How can a helical protein grip a surface that mixes aromatic rings, charged side chains and exposed backbone? The rings offer nonpolar packing, while any polar group that gets buried needs a partner to replace water. A site on an IPExxxVDY family protein from Bacteroidota poses this problem for a 91-residue minibinder.

The target sequence is MSKKLSKNIDYFEEYHILAIVSHLKDYNLCYHINLDLALDLVKYEDLIFALPSVEESSFSWYYFADKVSRTFYYLIGNKGENSNLISSQKTVDYFFLIKNPVNYQLIKSIASRLRTIPNITAVFDFNIRQFKDMDLLLETNELHELEYINRRLSKDSL

The starting binder is PTAEEIREYIREQKEEYIESGKFEEAARKFYEESGGEMTVEQVAQQVQNANAEEMNGYGDSLTPDETNTFTRIYFYDFGADFVAEAEKILN

All structures and changes in binding here are computed rather than measured. Initially, the binder's third helix meets target Leu24, Lys25, Tyr27, Asn28 and His32, while its fourth reaches from target Tyr27 and Tyr31 to the loop around Lys43. Each mutant is built on the running best and compared with it.

Is binding increased, decreased or unchanged by binder substitutions Glu53 to Tyr, Phe70 to Leu and Tyr76 to His? Greatly decreased, in the prediction. Tyr53 trades hydrogen bonds to target Lys25 and Asn28 for bonds to the His23 and Leu24 backbone. Leu70 still meets target Tyr27, but His76 only grazes Tyr31, so reduced aromatic packing may contribute.

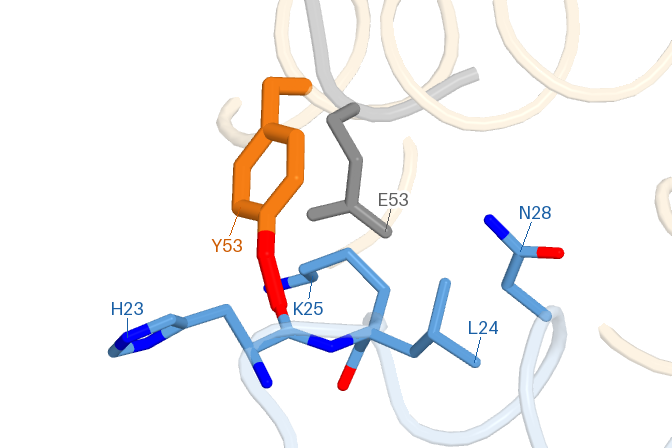
Glu53 to Tyr, with the old side chain gray, the new one orange, and target His23, Leu24, Lys25 and Asn28 blue. The close-ups each come from a single predicted structure, whose polar contacts are dashed; the text follows the consensus of the predictions, so the two can differ.

Should you expect Gln46 to Phe and Pro64 to Lys to boost binding? No, expect a steep decline. Gln46 skims target Pro118 and Asn119, while Pro64 nestles against Lys43, Tyr44 and Glu45. The mutant cannot be placed reliably, leaving its contacts unknown.

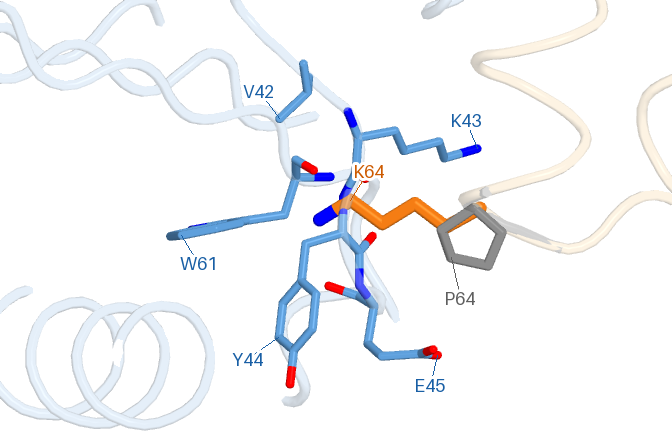
Pro64 to Lys, overlaid on the earlier pose beside target Lys43, Tyr44 and Glu45.

True or false: Gln46 to Trp, Gly59 to Met and Pro64 to Asn would cost some binding? True, the predicted loss is large. No dependable arrangement emerges. Bulk at position 59, near target Tyr27, is new, but this mutant again enlarges residue 46 and removes the rigid proline, making both suspects.

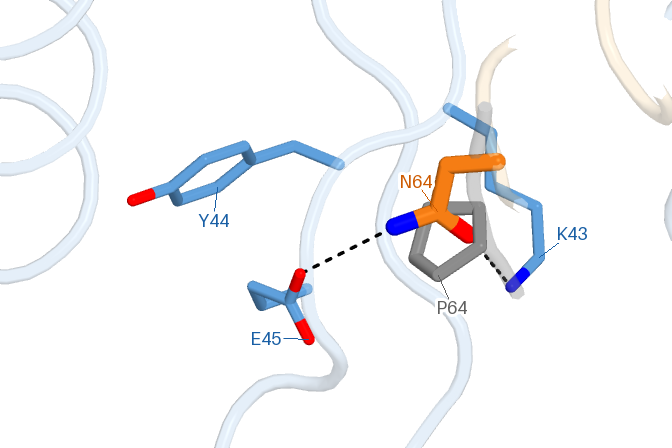
Pro64 to Asn, with target Lys43, Tyr44 and Glu45.

Do Gln45 to Lys, Glu53 to His and Asn68 to Arg bring a gain in affinity? No, modelled affinity falls sharply. The original residues touch target His32, Lys25 and Lys43, respectively. Added positive charge may suit this lysine-bearing surface poorly, though the mutant's placement is too uncertain to tell.

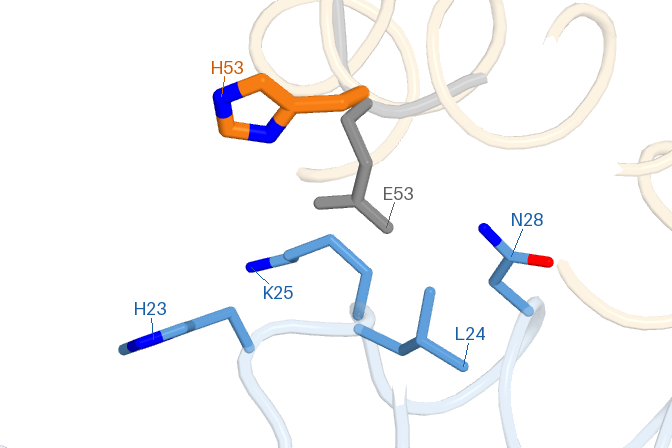
Glu53 to His, overlaid on the earlier pose near target Leu24, Lys25 and Asn28.

Do Gln45 to Glu and Asp65 to Glu weaken or strengthen binding? Neither; predicted binding is about steady. Glu45 adds a hydrogen bond to target His32, but binder residues 65 and 72 lose their salt bridges to target Lys155 and Asp40. These effects may cancel, and the starting design remains the running best.

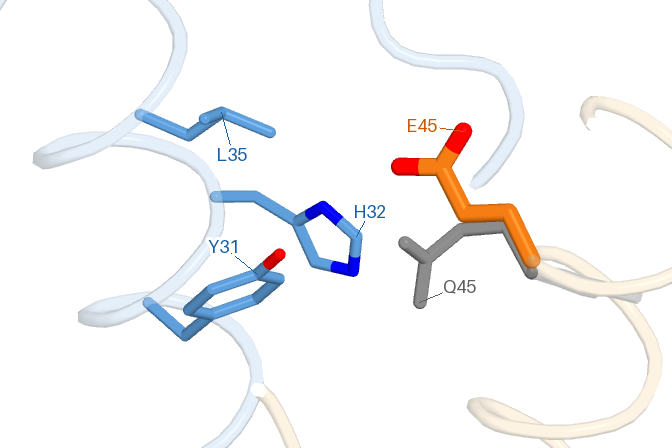
Gln45 to Glu, with target Tyr31, His32 and Leu35.

Is binding better after Asp60 to Ile and Asn68 to Leu, or not? It is predicted to be far worse, with no trustworthy bound structure. Hydrocarbon side chains cannot reproduce Asp60's salt bridge to target Lys25 or Asn68's hydrogen bond to the Lys43 backbone, and either loss might matter.

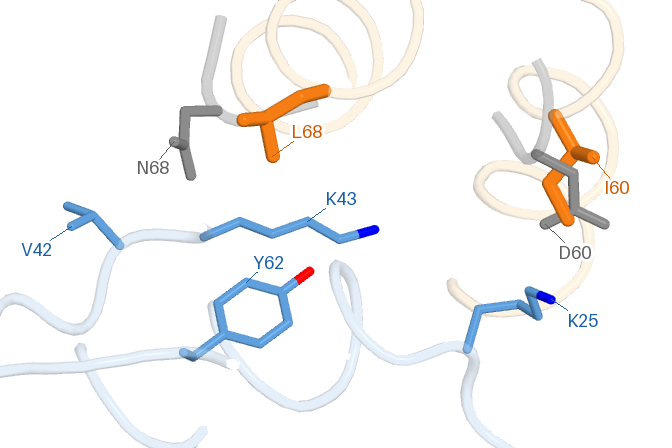
Asn68 to Leu and Asp60 to Ile, overlaid on the earlier pose with target Lys25, Val42 and Lys43.

How would you classify the effect of Glu53 to Lys, Arg72 to Ile and Phe75 to Tyr? Computed binding is greatly decreased. Lys53 loses hold of the target's Lys25 region, perhaps through repulsion, and Ile72 cannot pair with target Asp40. Tyr75 hydrogen-bonds to target Asn28, but the binder as a whole shifts.

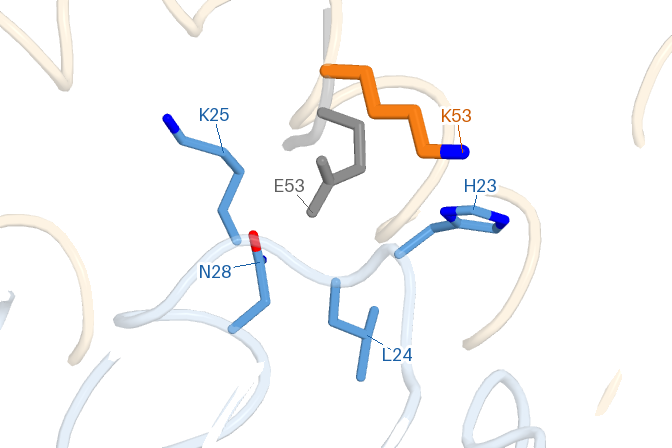
Glu53 to Lys, with target Leu24, Lys25 and Asn28.

Should you expect a boost from Val40 to Ile, Asn51 to Leu and Gly57 to Ala? Yes, a boost is predicted. None of these positions steadily contacts the target, before or after, but binder Ala52 gains a backbone hydrogen bond to target Tyr27. The new residues favor helices more than the old and may steady the third helix. This mutant becomes the running best.

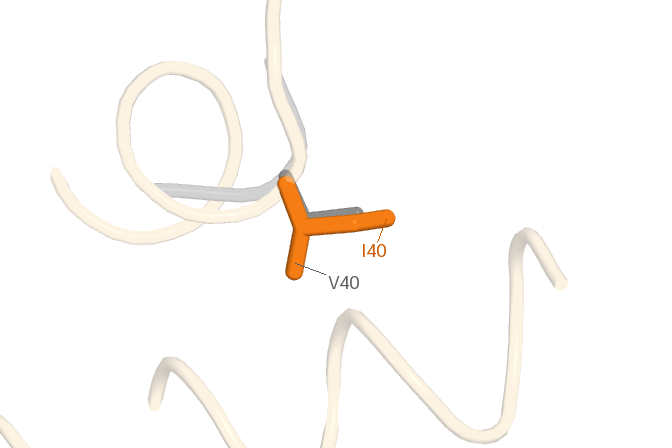
Val40 to Ile, with no target residue near enough to draw.

True or false: Ala52 to Gly, Glu53 to Thr and Phe75 to Leu would cost binding? True, much is lost in the prediction, and the binder finds no convincing seat. Glycine and threonine may loosen the helix beside target Lys25 and Tyr27, while leucine removes the ring lying against Asn28 and Tyr31.

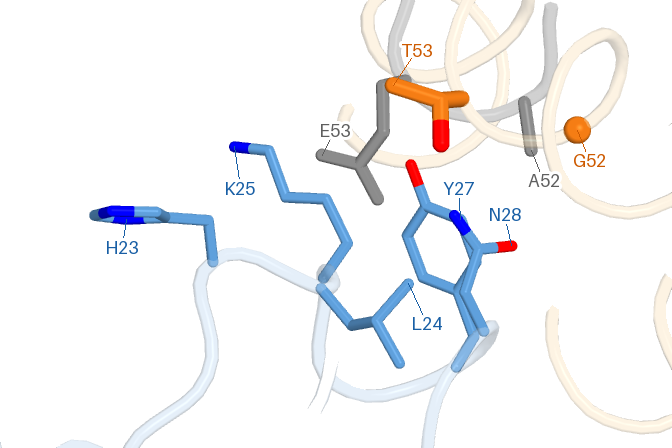
Glu53 to Thr and Ala52 to Gly, with target Lys25, Tyr27 and Asn28.

Are Asn56 to Met and Thr67 to Asp a gain-of-affinity pair? No, they greatly reduce predicted affinity. Asn56 rests against target Lys25, and Thr67 against Tyr27 and Lys43. Burying a charge in the threonine's place could be costly, but there is no reliable structure to confirm it.

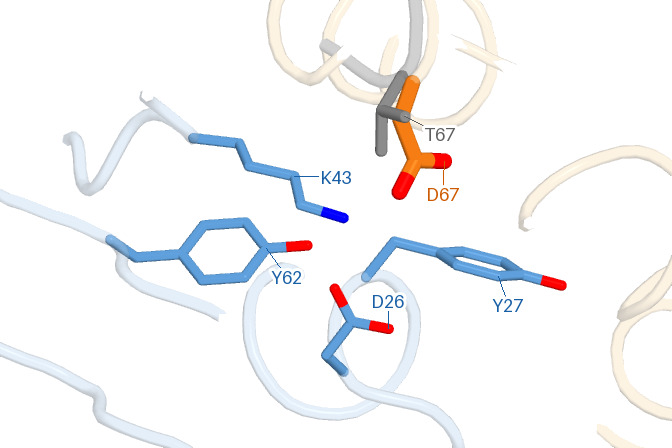
Thr67 to Asp, overlaid on the earlier pose among target Asp26, Tyr27, Lys43 and Tyr62.

Do Glu53 to Gln and Gly59 to Val weaken or strengthen binding? They strengthen it, as modelled. Gln53 gives up the glutamate's steady contacts, while Val59 now leans on target Tyr27. Covering that ring plausibly helps, although neither substitution is tested alone. Both enter the running best, so Glu53's hydrogen bonds are dispensable here.

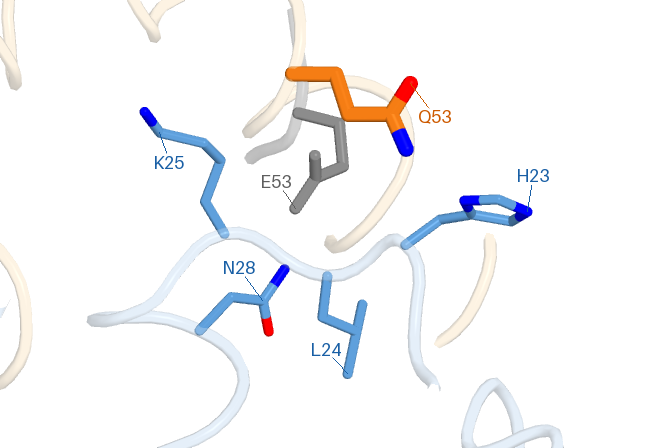
Glu53 to Gln, with target Leu24, Lys25 and Asn28.

Is binding better after Gln46 to Lys, Gln48 to Ser and Phe75 to Tyr, or not? It is computed to be much worse. Lys46 loses the hydrogen bond to target Asn119, and Tyr75 gains one to Asn28 but stops packing against Tyr27. Position 48 has no lasting contact either way, though serine could weaken the helix.

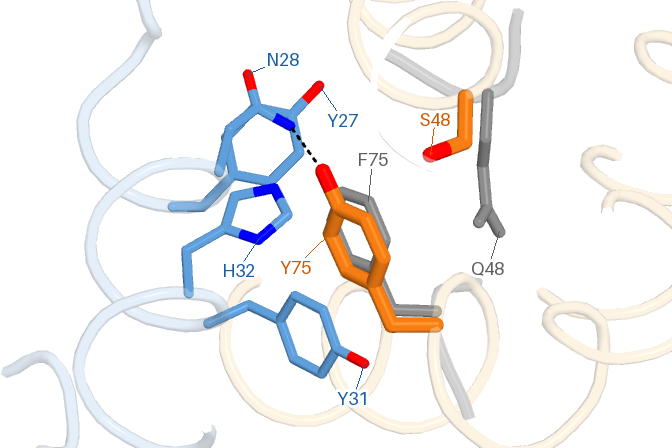
Phe75 to Tyr and Gln48 to Ser, with target Tyr27, Asn28, Tyr31 and His32.

Is binding increased, decreased or unchanged by Ala52 to Gly, Asn68 to Ile and Tyr76 to Glu? Roughly unchanged, by prediction. Gly52 keeps the backbone bond to target Tyr27, Ile68 only brushes Val42 and Lys43, and Glu76 leaves Tyr31. Hydrogen bonds gained from binder Asn49 to target Asn28 and from Gln53 to the Lys25 backbone may compensate. These substitutions are not carried forward.

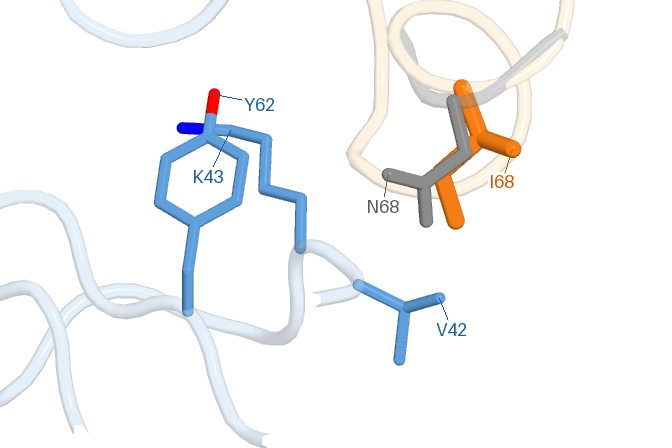
Asn68 to Ile, with target Val42, Lys43 and Tyr62.

Should you expect Gln46 to Tyr and Asp60 to Ala to boost binding? No, expect a decline. Tyr46 exchanges the hydrogen bond to target Asn119 for packing against Pro118. Ala60 cannot pair with target Lys25, and binder Asp65 also loses its bridge to Lys155. The new packing apparently fails to repay these polar losses.

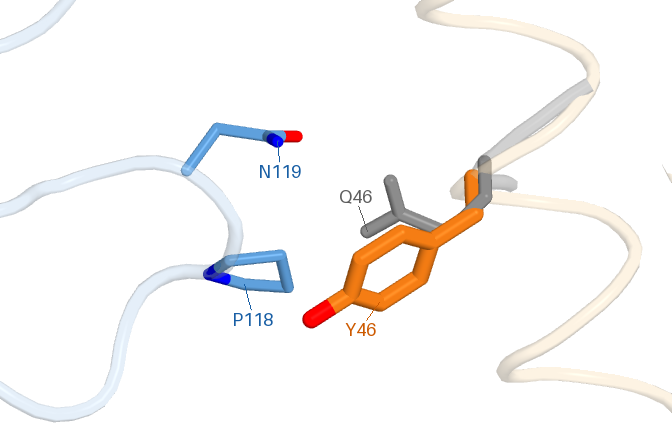
Gln46 to Tyr, with target Pro118 and Asn119.

True or false: Gln46 to Asn and Phe70 to Tyr would cost binding? True, modelled binding drops steeply. The shorter Asn46 no longer hydrogen-bonds to target Asn119, while Tyr70 still lies against Tyr27. These modest contact changes do not readily explain so large a loss.

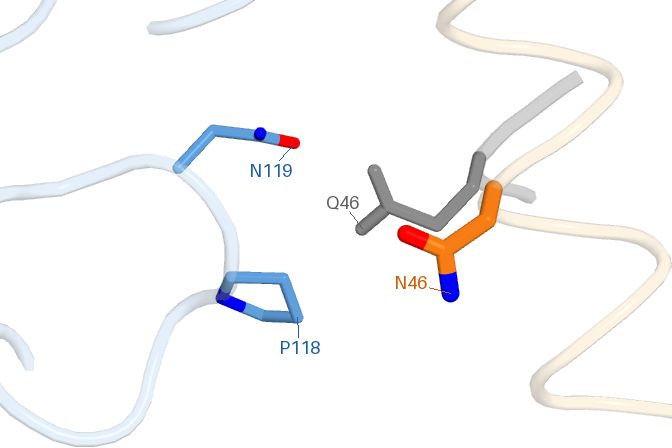
Gln46 to Asn, with target Pro118 and Asn119.

Do Asn49 to Gln, Ala52 to Tyr and Thr67 to Asp raise affinity? No, predicted affinity is far lower, and the mutant has no well-defined placement. Lengthening Asn49 may disrupt its hydrogen bonds to target His32 and Asn119, while Tyr52 may crowd target Tyr27 and Asp67 again puts charge beside that ring.

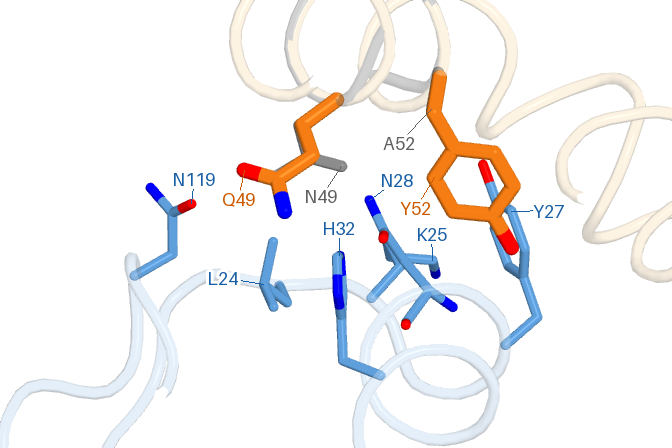
Asn49 to Gln and Ala52 to Tyr, overlaid on the earlier pose near target Tyr27, His32 and Asn119.

Do Phe70 to Glu and Phe75 to Met weaken or strengthen binding? They weaken it greatly, in the prediction. Both phenylalanines press against target Tyr27, and Phe75 also meets Asn28 and Tyr31. Losing this aromatic cover is a plausible cause, although the mutant's own contacts are unresolved.

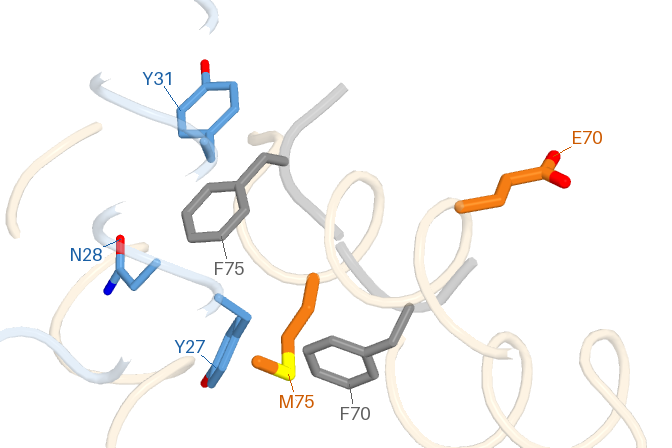
Phe75 to Met and Phe70 to Glu, overlaid on the earlier pose with target Tyr27, Asn28 and Tyr31.

The best design overall carries Val40 to Ile, Asn51 to Leu, Glu53 to Gln, Gly57 to Ala and Gly59 to Val. It is predicted to bind far better than the start, with a confidently modelled interface.

Its sequence is PTAEEIREYIREQKEEYIESGKFEEAARKFYEESGGEMTIEQVAQQVQNALAQEMNAYVDSLTPDETNTFTRIYFYDFGADFVAEAEKILN

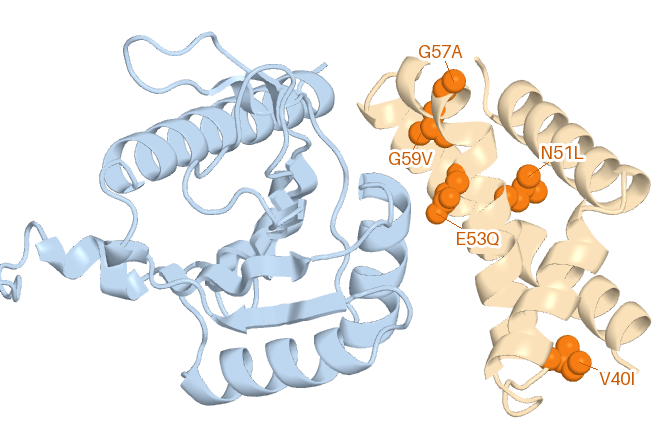
The final complex, with the target pale blue, the binder pale orange and the substituted side chains as orange spheres.

What, then, does this target want? The predictions favor uncharged packing around target Tyr27, supplied by compact binder residues Ala52, Val59 and Thr67 and the rings of Phe70 and Phe75. Around that center they favor amides at binder positions 46 and 49 to hydrogen-bond with target Asn119 and His32, Asp60 to pair with target Lys25, and Pro64 against the target's Lys43 loop. Helix-friendly residues away from the interface also appear useful. Binder positions 45, 65, 68 and 76 make contacts but tolerate some combined changes, and position 53 needs no negative charge.

Because every mutant combines substitutions, the cautions are inferences. The predictions argue against placing charge beside target Tyr27, adding positive charge near the target's lysines, or replacing binder Gln46, Asp60 or Pro64. They also favor keeping phenylalanine at binder positions 70 and 75, where even tyrosine appears only in mutants with much weaker computed binding.